Substitutions in a nanobody directed at a Micromonosporaceae DUF2750 domain-containing protein

Target sequence: MTTSAAHAAAFRRELPDAGEVWTVLEDGAYIAPHKRTGQRAMPFWSRQSRAQKVVAQVPAYQGLDVISIPLEEWLGDLLPWLIQEDILVGVNWSGNRATGYDVDPRQVIDWFVPSRVLG

Starting nanobody (VHH) sequence: EVQLVESGGGLVQPGGSLTLSCAASGFTFSTSKMAWYRQAPGKKRELVAYITSDGDTDYMDSVKGRFTISRDNAKNSVYLQMNSLRAEDTAVYYCAKLLPYITNPSEEYVLYWGQGTLVTVSS

Co-folded model of the target and the binder:
């Protein structure tokens, strides 16, 4: 299992128990950096400590505000907005370059909301 | 289904007052950040005011002291009290639900828009 795969598995495992997801704001706005493909992705972490580590060690993230979003608000408000804007979900990005897997927000919703509840 | 339904627009004289209302349904209103935007003919839509779930507010400079945004969580409603109206306040006014936790209320962070209500200020 790659490091990115392990971080993605941890994200999926940890979030239901945590009840909240972590991200960063730059000057009061969510960030969605462009990937090499040209698509944007917005970073999310399953623990505060994961987000804080990136802010501490990645120069582009220094000074960004780490915030939490309740899981229900993330699933109900933010992920639908990412779908509208064609922005991927960055899951537990890590390392000196803040890299990792980026996942379609529709798939992320499927991970945490059973299909019977959606339909 | 999410709905934001504006009302209270109309024709008013300069110096007059109007109250706009927005009834919300289809989402958890009490935790939402709500805003009013407006669009004059031939112009870009612009933020007028916003209000957080905790009741904190902010306004564009040209309306400060004249307009007041408020909310009633029991009625799932947000209001815009507009006093000392001027001709330049003529616009379609839109209720909006913003993404949570932002402090930069750019229109790109609007999740849902209402249909709009026209306010005309003319002598």
């Amino acid at each position: 299992m790659t490091t990115s795969a392990a971080h993605a598995a941890a994200f999926r495992r940890e979030l239901p128990d945590a009840g909240e997801v972590w991200t960063v704001l730059e000057d009061g706005a969510y960030i969605a950096p462009h990937k090499r493909t040209g698509q944007r992705a917005m970073p999310f972490w399953s623990r505060q400590s994961r987000a804080q580590k990136v802010v501490a060690q990645v120069p582009a993230y220094q000074g960004l505000d780490v915030i939490s979003i309740p899981l229900e608000e993330w699933l109900g408000d933010l992920l639908p907005w990412l779908i509208q804007e064609d922005i991927l979900v960055g899951v537990n990005w890590s390392g000196n370059r803040a890299t990792g897997y980026d996942v379609d927000p529709r798939q992320v919703i499927d991970w945490f909301v059973p299909s019977r509840v959606l339909g | 289904e999410v709905q934001l339904v504006e009302s209270g627009g109309g024709l008013v004289q300069p110096g007059g007052s109007l109250t706009l209302s927005c009834a919300a349904s289809g989402f958890t209103f009490s935790t939402s950040k709500m805003a009013w935007y407006r669009q004059a003919p031939g112009k870009k839509r612009e933020l007028v005011a916003y209000i957080t779930s905790d009741g904190d507010t902010d306004y564009m400079d040209s309306v400060k002291g004249r307009f007041t945004i408020s909310r009633d969580n029991a009625k799932n409603s947000v209001y815009l009290q507009m006093n000392s109206l001027r001709a330049e306040d003529t616009a379609v006014y839109y209720c909006a639900k913003l993404l949570p936790y932002i402090t930069n209320p750019s229109e790109e962070y609007v999740l849902y828009w209402g249909q709009g209500t026209l306010v005309t200020v003319s002598s």

Residues are numbered sequentially along each chain, not by an antibody scheme. Every binding outcome is computed from a predicted structure, and nothing is measured.

The site on the DUF2750 protein combines a loop (Gly28 to Tyr30), strand residues (Ile67, Ile69, Pro70) and a helical face (Glu73, Asp77, Leu78, Trp81). The binder engages it through CDR3. Binder Lys97 forms a salt bridge with target Asp77, Leu99 sits against target Tyr30, Leu78 and Trp81, and Tyr101 lies on the strand while hydrogen bonding to target Glu73. The backbone of binder Pro100, Thr103 and Asn104 hydrogen bonds to the loop, while binder Tyr109 and Leu111 meet target Trp81. Each candidate is built on and compared with the working design, the best so far.

The L98I/S106T mutant is predicted to bind the target far more avidly than the starting design. Neither CDR3 position makes a lasting target contact before or after substitution. Elsewhere, binder Val110 gains a backbone hydrogen bond to target Gln84 and Leu111 reaches target Pro80, while Tyr109 leaves target Ala29. Both new side chains are β-branched and may influence the shape of CDR3, although neither can be credited alone. This candidate becomes the working design.

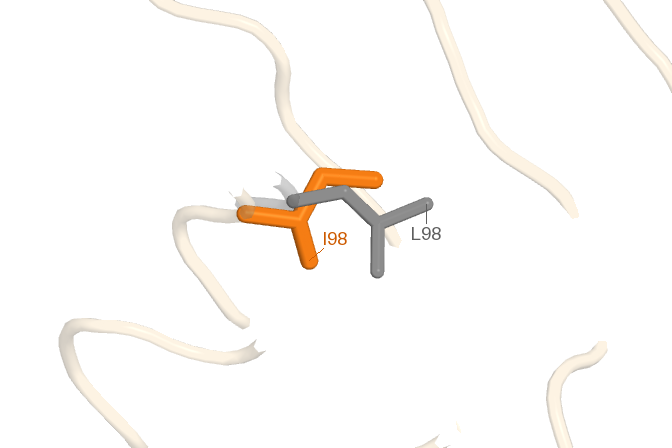
Binder substitution L98I, with the old side chain gray and the new one orange; target residues, blue in close-ups, are here too distant to be drawn. These views use one predicted model apiece and draw its polar contacts as dashes; some don't hold up in repeat predictions, and the text doesn't count them.

All told, the Y101F/Y109M variant is expected to bind much more weakly. In the working design, Tyr101 rests on target Ile67 and Ile69 and hydrogen bonds to Glu73, while binder Tyr109 lies against target Trp81. The substitutions remove the first residue's hydroxyl and the second's aromatic ring. Either could matter, but the candidate cannot be placed reliably on the target, and it is set aside.

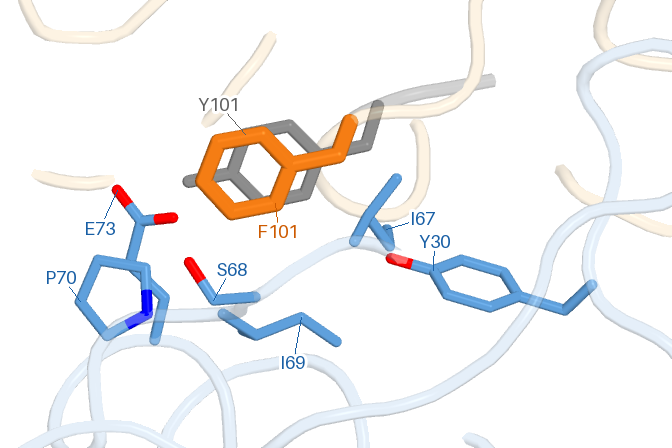
Binder Y101F with target Tyr30, Ile67, Ile69, Pro70 and Glu73.

The computed outcome of K33Y/Y109F is a gain in binding. Binder position 33, in CDR1, has no persistent target contact as either residue. Binder Phe109 keeps the contact with target Trp81 and adds Ala29, suggesting that this nonpolar patch has no need of a hydroxyl. The binder also picks up packing of Pro100 on target Leu78 and a main-chain hydrogen bond from Asn104 to target Gly28. Both substitutions are carried forward, their separate contributions unresolved.

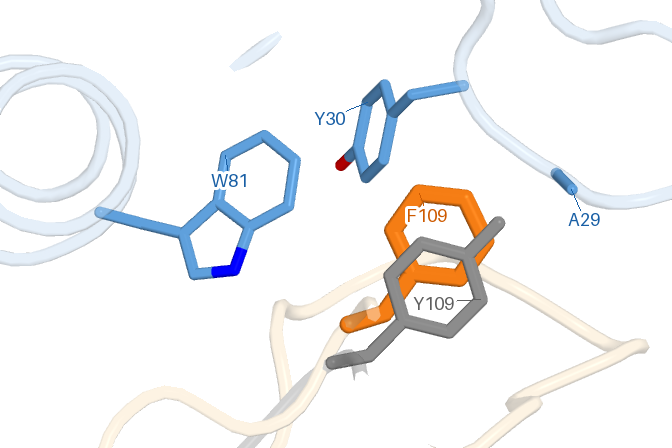
Binder Y109F with target Ala29, Tyr30 and Trp81.

The Y101D/L111H mutant is predicted to bind far less avidly than the working design. Before substitution, binder Tyr101 covers target Ile69, Pro70 and Glu73, and binder Leu111 covers target Asp77, Pro80 and Trp81. No dependable complex emerges afterward. Aspartate might be repelled by target Glu73, and histidine brings polarity to a largely nonpolar contact. Neither is kept.

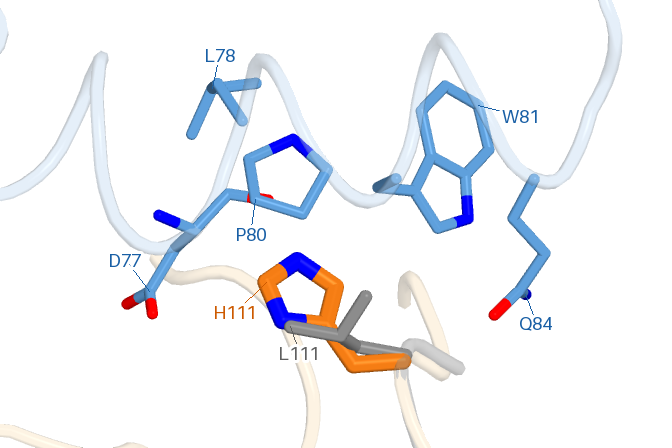
Binder L111H, overlaid on the earlier design's pose, with target Asp77, Pro80, Trp81 and Gln84.

Overall, the Y101P/L111E variant binds much more weakly in the model and is discarded. Its position on the target is uncertain, so any explanation is an inference. Proline removes the tyrosine's hydrogen bond to target Glu73 and constrains the CDR3 backbone, while glutamate would put a negative charge where leucine lies against target Asp77.

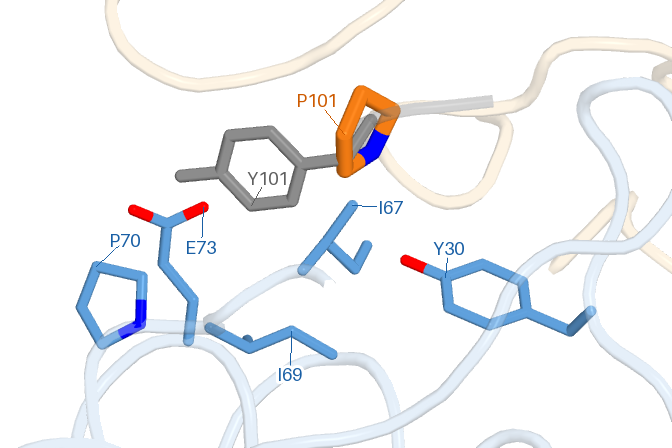
Binder Y101P, overlaid on the earlier design's pose, with target Ile67, Ile69, Pro70 and Glu73.

The predicted outcome of Y101G/L111I is no real change in binding. Binder Gly101 gives up the tyrosine's packing and hydrogen bond and only grazes target Leu25, Tyr30 and Ile67. Binder Ile111 retains just target Asp77, and Glu108 loses its backbone hydrogen bond to target Trp81. Meanwhile, binder Pro100 moves from target Leu78 onto Ile69, Glu73 and Asp77. Glycine's flexibility may let the proline take over part of the vacated surface, so the tyrosine is dispensable in this setting. The working design stays as it is.

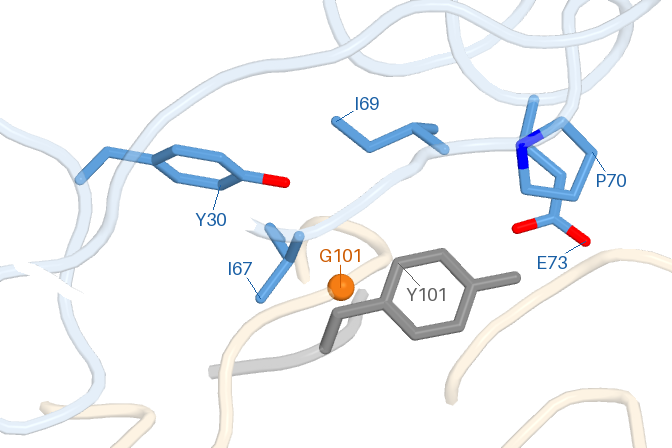
Binder Y101G with target Tyr30, Ile67, Ile69, Pro70 and Glu73.

The Y101W/E108M mutant is expected to bind far less avidly than the working design. It has no well-defined bound arrangement. Tryptophan may be too bulky for the tyrosine's place beside target Ile69 and Glu73. Binder Glu108 bonds to target Trp81 through its backbone, which methionine could in principle also do, but an effect on loop shape cannot be excluded. The pair is dropped.

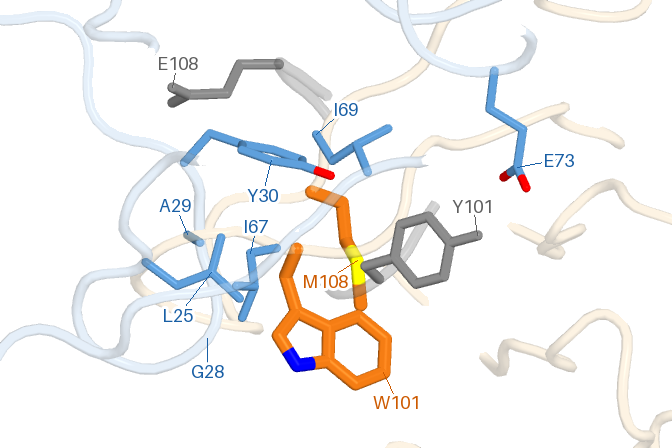
Binder Y101W and E108M, overlaid on the earlier design's pose, with target Leu25, Tyr30, Ile67, Ile69 and Glu73.

Taken together, T103E and L111P greatly weaken predicted binding and are not retained. Binder Glu103 preserves the main-chain hydrogen bond to target Gly28 and packs against Leu25 and Gly28, but its charge approaches target Asp65, a likely source of repulsion. Binder Pro111 keeps target Trp81 and gains a backbone hydrogen bond to Gln84, while leaving Asp77 and Pro80. Also lost are the contacts of binder Pro100 with target Leu78 and binder Glu108 with target Trp81.

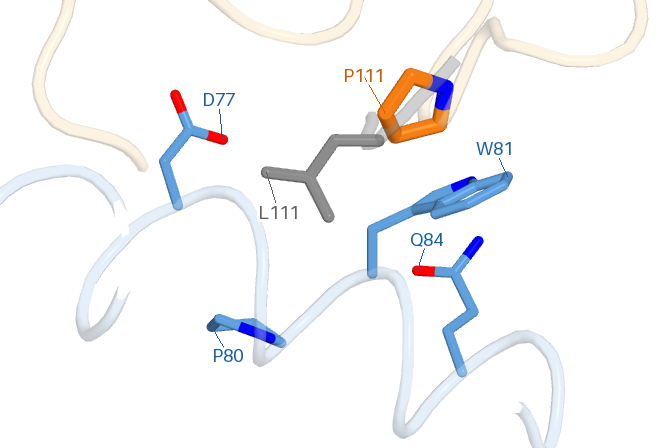
Binder L111P with target Asp77, Pro80, Trp81 and Gln84.

The modelled outcome of P100W/I102L is a large loss of binding. In the working design, both positions engage target Tyr30, Pro100 by a backbone hydrogen bond and Ile102 by packing. Replacing the compact, rigid proline with tryptophan could distort this stretch, as could moving the side-chain branch at 102. The candidate yields no trustworthy complex to distinguish these possibilities and is set aside.

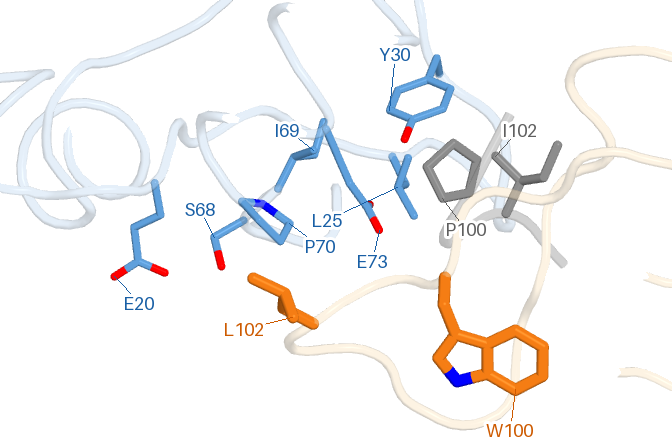
Binder P100W and I102L with target Leu25, Tyr30, Ile69, Pro70 and Glu73.

The Y101V/T103H mutant is predicted to bind far less avidly than the working design, which is retained. Its new contacts cannot be assigned. Valine lacks the tyrosine's reach toward target Glu73 and also lacks glycine's flexibility. Histidine might additionally disturb the main-chain pairing of binder position 103 with target Gly28.

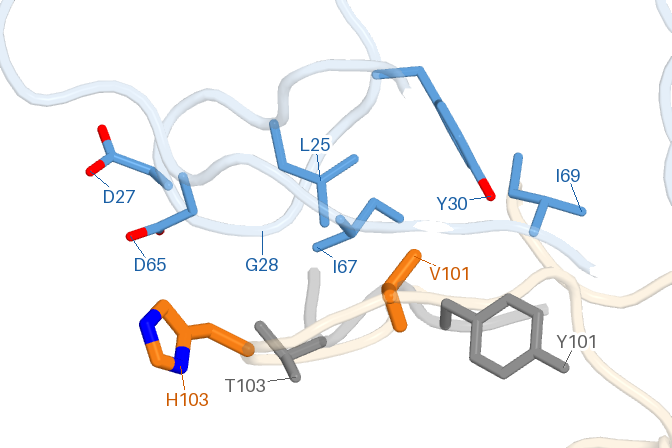
Binder Y101V and T103H with target Leu25, Gly28, Tyr30, Asp65 and Ile67.

All told, the F109M/L111S variant is computed to bind more strongly. Binder Met109 keeps target Ala29 and trades Trp81 for Tyr30. Binder Ser111 gives up target Asp77 and Pro80, stays against Trp81 and forms a backbone hydrogen bond to Gln84. Binder Asn104 gains a hydrogen bond to the backbone of target Asp27, Pro100 shifts from target Leu78 to Asp77, and binder Glu108 loses its bond to target Trp81. A closer fit to the target loop may contribute, since the Gln84 bond also occurs in the unfavorable T103E/L111P candidate. Methionine's acceptance here suggests that Y101F drives the loss with Y101F/Y109M, although the backgrounds differ. Both substitutions enter the working design.

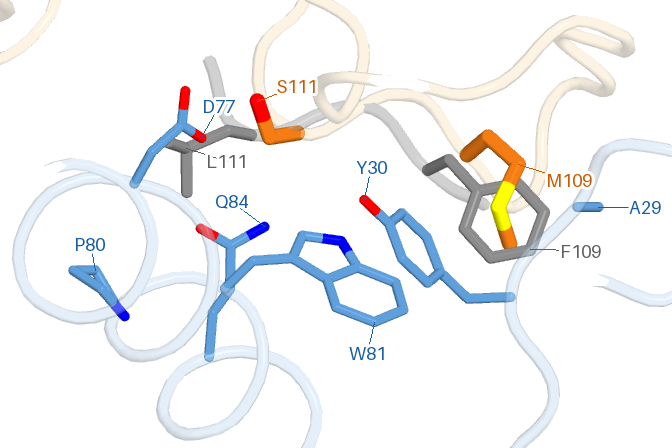
Binder F109M and L111S with target Ala29, Tyr30, Asp77, Trp81 and Gln84.

The expected outcome of K97H/L99N is a large loss of binding. Histidine, shorter than lysine and mostly neutral, is unlikely to sustain the salt bridge to target Asp77. Asparagine would place a polar amide where leucine meets the hydrophobic cluster of target Tyr30, Leu78 and Trp81. Without a credible bound structure, both explanations remain tentative. The candidate is rejected.

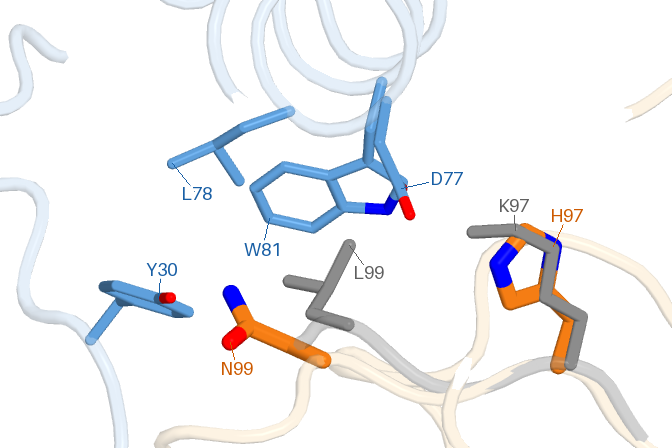
Binder K97H and L99N, overlaid on the earlier design's pose, with target Tyr30, Asp77, Leu78 and Trp81.

The P100L/Y101R mutant is predicted to bind far less avidly than the working design and is not adopted. Binder Leu100 keeps the backbone hydrogen bond to target Tyr30 but lies against Glu73 instead of Asp77. Binder Arg101 only skims the target strand and loop, forming no salt bridge with Glu73 despite their opposite charges. A contact between Thr31, in the working design's CDR1, and target Glu73 also disappears. The tyrosine's interactions thus seem to be lost with little compensation.

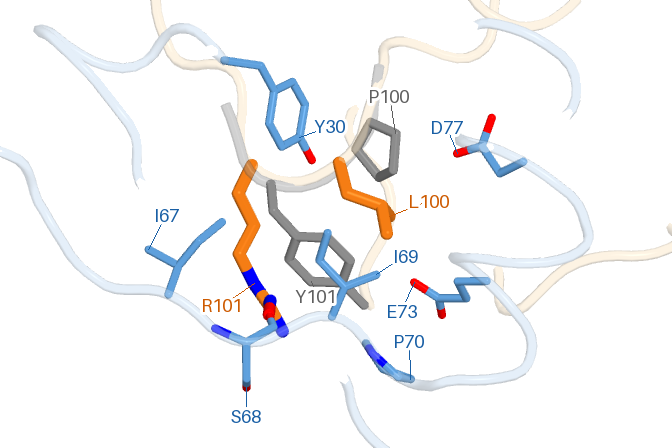
Binder P100L and Y101R with target Tyr30, Ile69, Pro70, Glu73 and Asp77.

Overall, the L99V/E108F variant binds much more weakly in the model. Binder Leu99 spans target Tyr30, Leu78 and Trp81, and the shorter valine may not fill that space. Binder Glu108 makes only glancing contact with target Trp81, so its contacts say little about the effect of phenylalanine. The candidate has no reliable placement and is discarded.

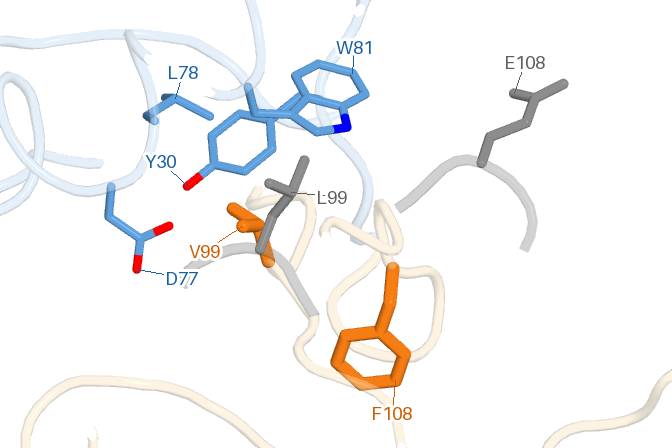
Binder L99V and E108F, overlaid on the earlier design's pose, with target Tyr30, Asp77, Leu78 and Trp81.

The computed outcome of P100N/S111N is a large loss of binding. Binder Asn100 retains the backbone hydrogen bond to target Tyr30 but not the proline's packing against Asp77. Binder Asn111 merely brushes the target helix, without the serine's packing on Trp81 or bond to Gln84, and binder Thr31 again leaves target Glu73. Compact residues may seat CDR3 better against this face. The working design is unchanged.

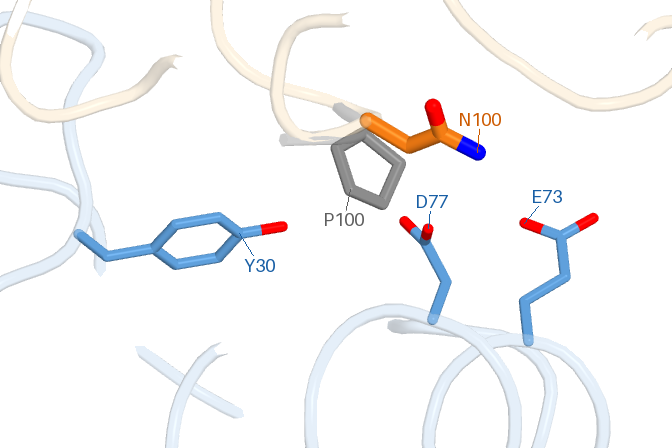
Binder P100N with target Tyr30, Glu73 and Asp77.

The L99I/I102L mutant is expected to bind far less avidly than the working design and is not kept. Both original residues rest on target Tyr30, and binder Leu99 also meets target Leu78 and Trp81. The exchange preserves size and hydrophobicity, yet gives no convincing complex. Side-chain branching therefore appears to matter at one or both positions.

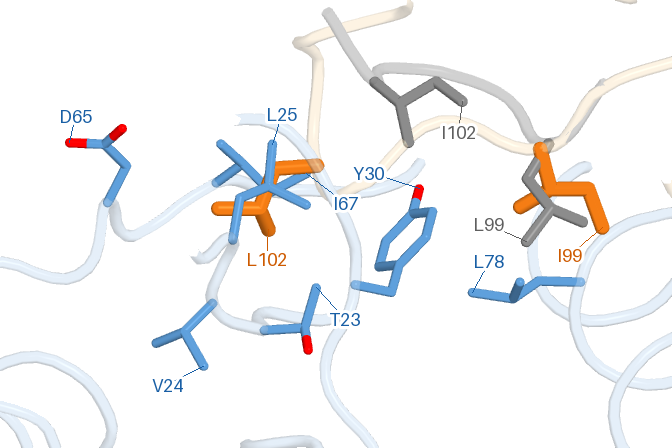
Binder L99I and I102L, overlaid on the earlier design's pose, with target Leu25, Tyr30, Ile67 and Leu78.

The best design overall carries K33Y, L98I, S106T, Y109M (by way of phenylalanine) and L111S. Its interface is modelled with confidence, and it is predicted to bind far more strongly than the starting design.

Final sequence: EVQLVESGGGLVQPGGSLTLSCAASGFTFSTSYMAWYRQAPGKKRELVAYITSDGDTDYMDSVKGRFTISRDNAKNSVYLQMNSLRAEDTAVYYCAKILPYITNPTEEMVSYWGQGTLVTVSS

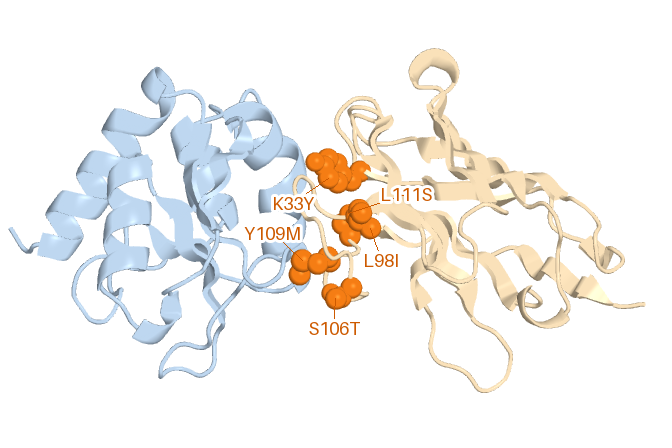
The whole final complex, with the target pale blue, the binder pale orange and side chains that differ from the start as orange spheres.

The predictions favor a CDR3 that bridges the target's loop and helical face, although paired substitutions make each positional preference an inference. At its center they favor a long cationic residue, Lys97, for target Asp77; leucine at 99 for target Tyr30, Leu78 and Trp81; a compact proline at 100; and isoleucine at 102 against target Tyr30. Tyrosine at binder position 101 suits the target strand and Glu73, and glycine alongside Ile111 is the only replacement tried that holds level. Binder Thr103 and Asn104 supply main-chain pairing with target Gly28. A nonpolar methionine at 109 with a small serine at 111 is the preferred combination for target Ala29, Tyr30, Trp81 and Gln84. Binder Tyr33, Ile98 and Thr106 accompany predicted gains without steady contacts of their own. The predictions disfavor candidates with acidic side chains near target Asp65, Glu73 or Asp77, polar or β-branched residues at binder position 99, or replacements for binder Pro100, and even those with phenylalanine or tryptophan in place of binder Tyr101.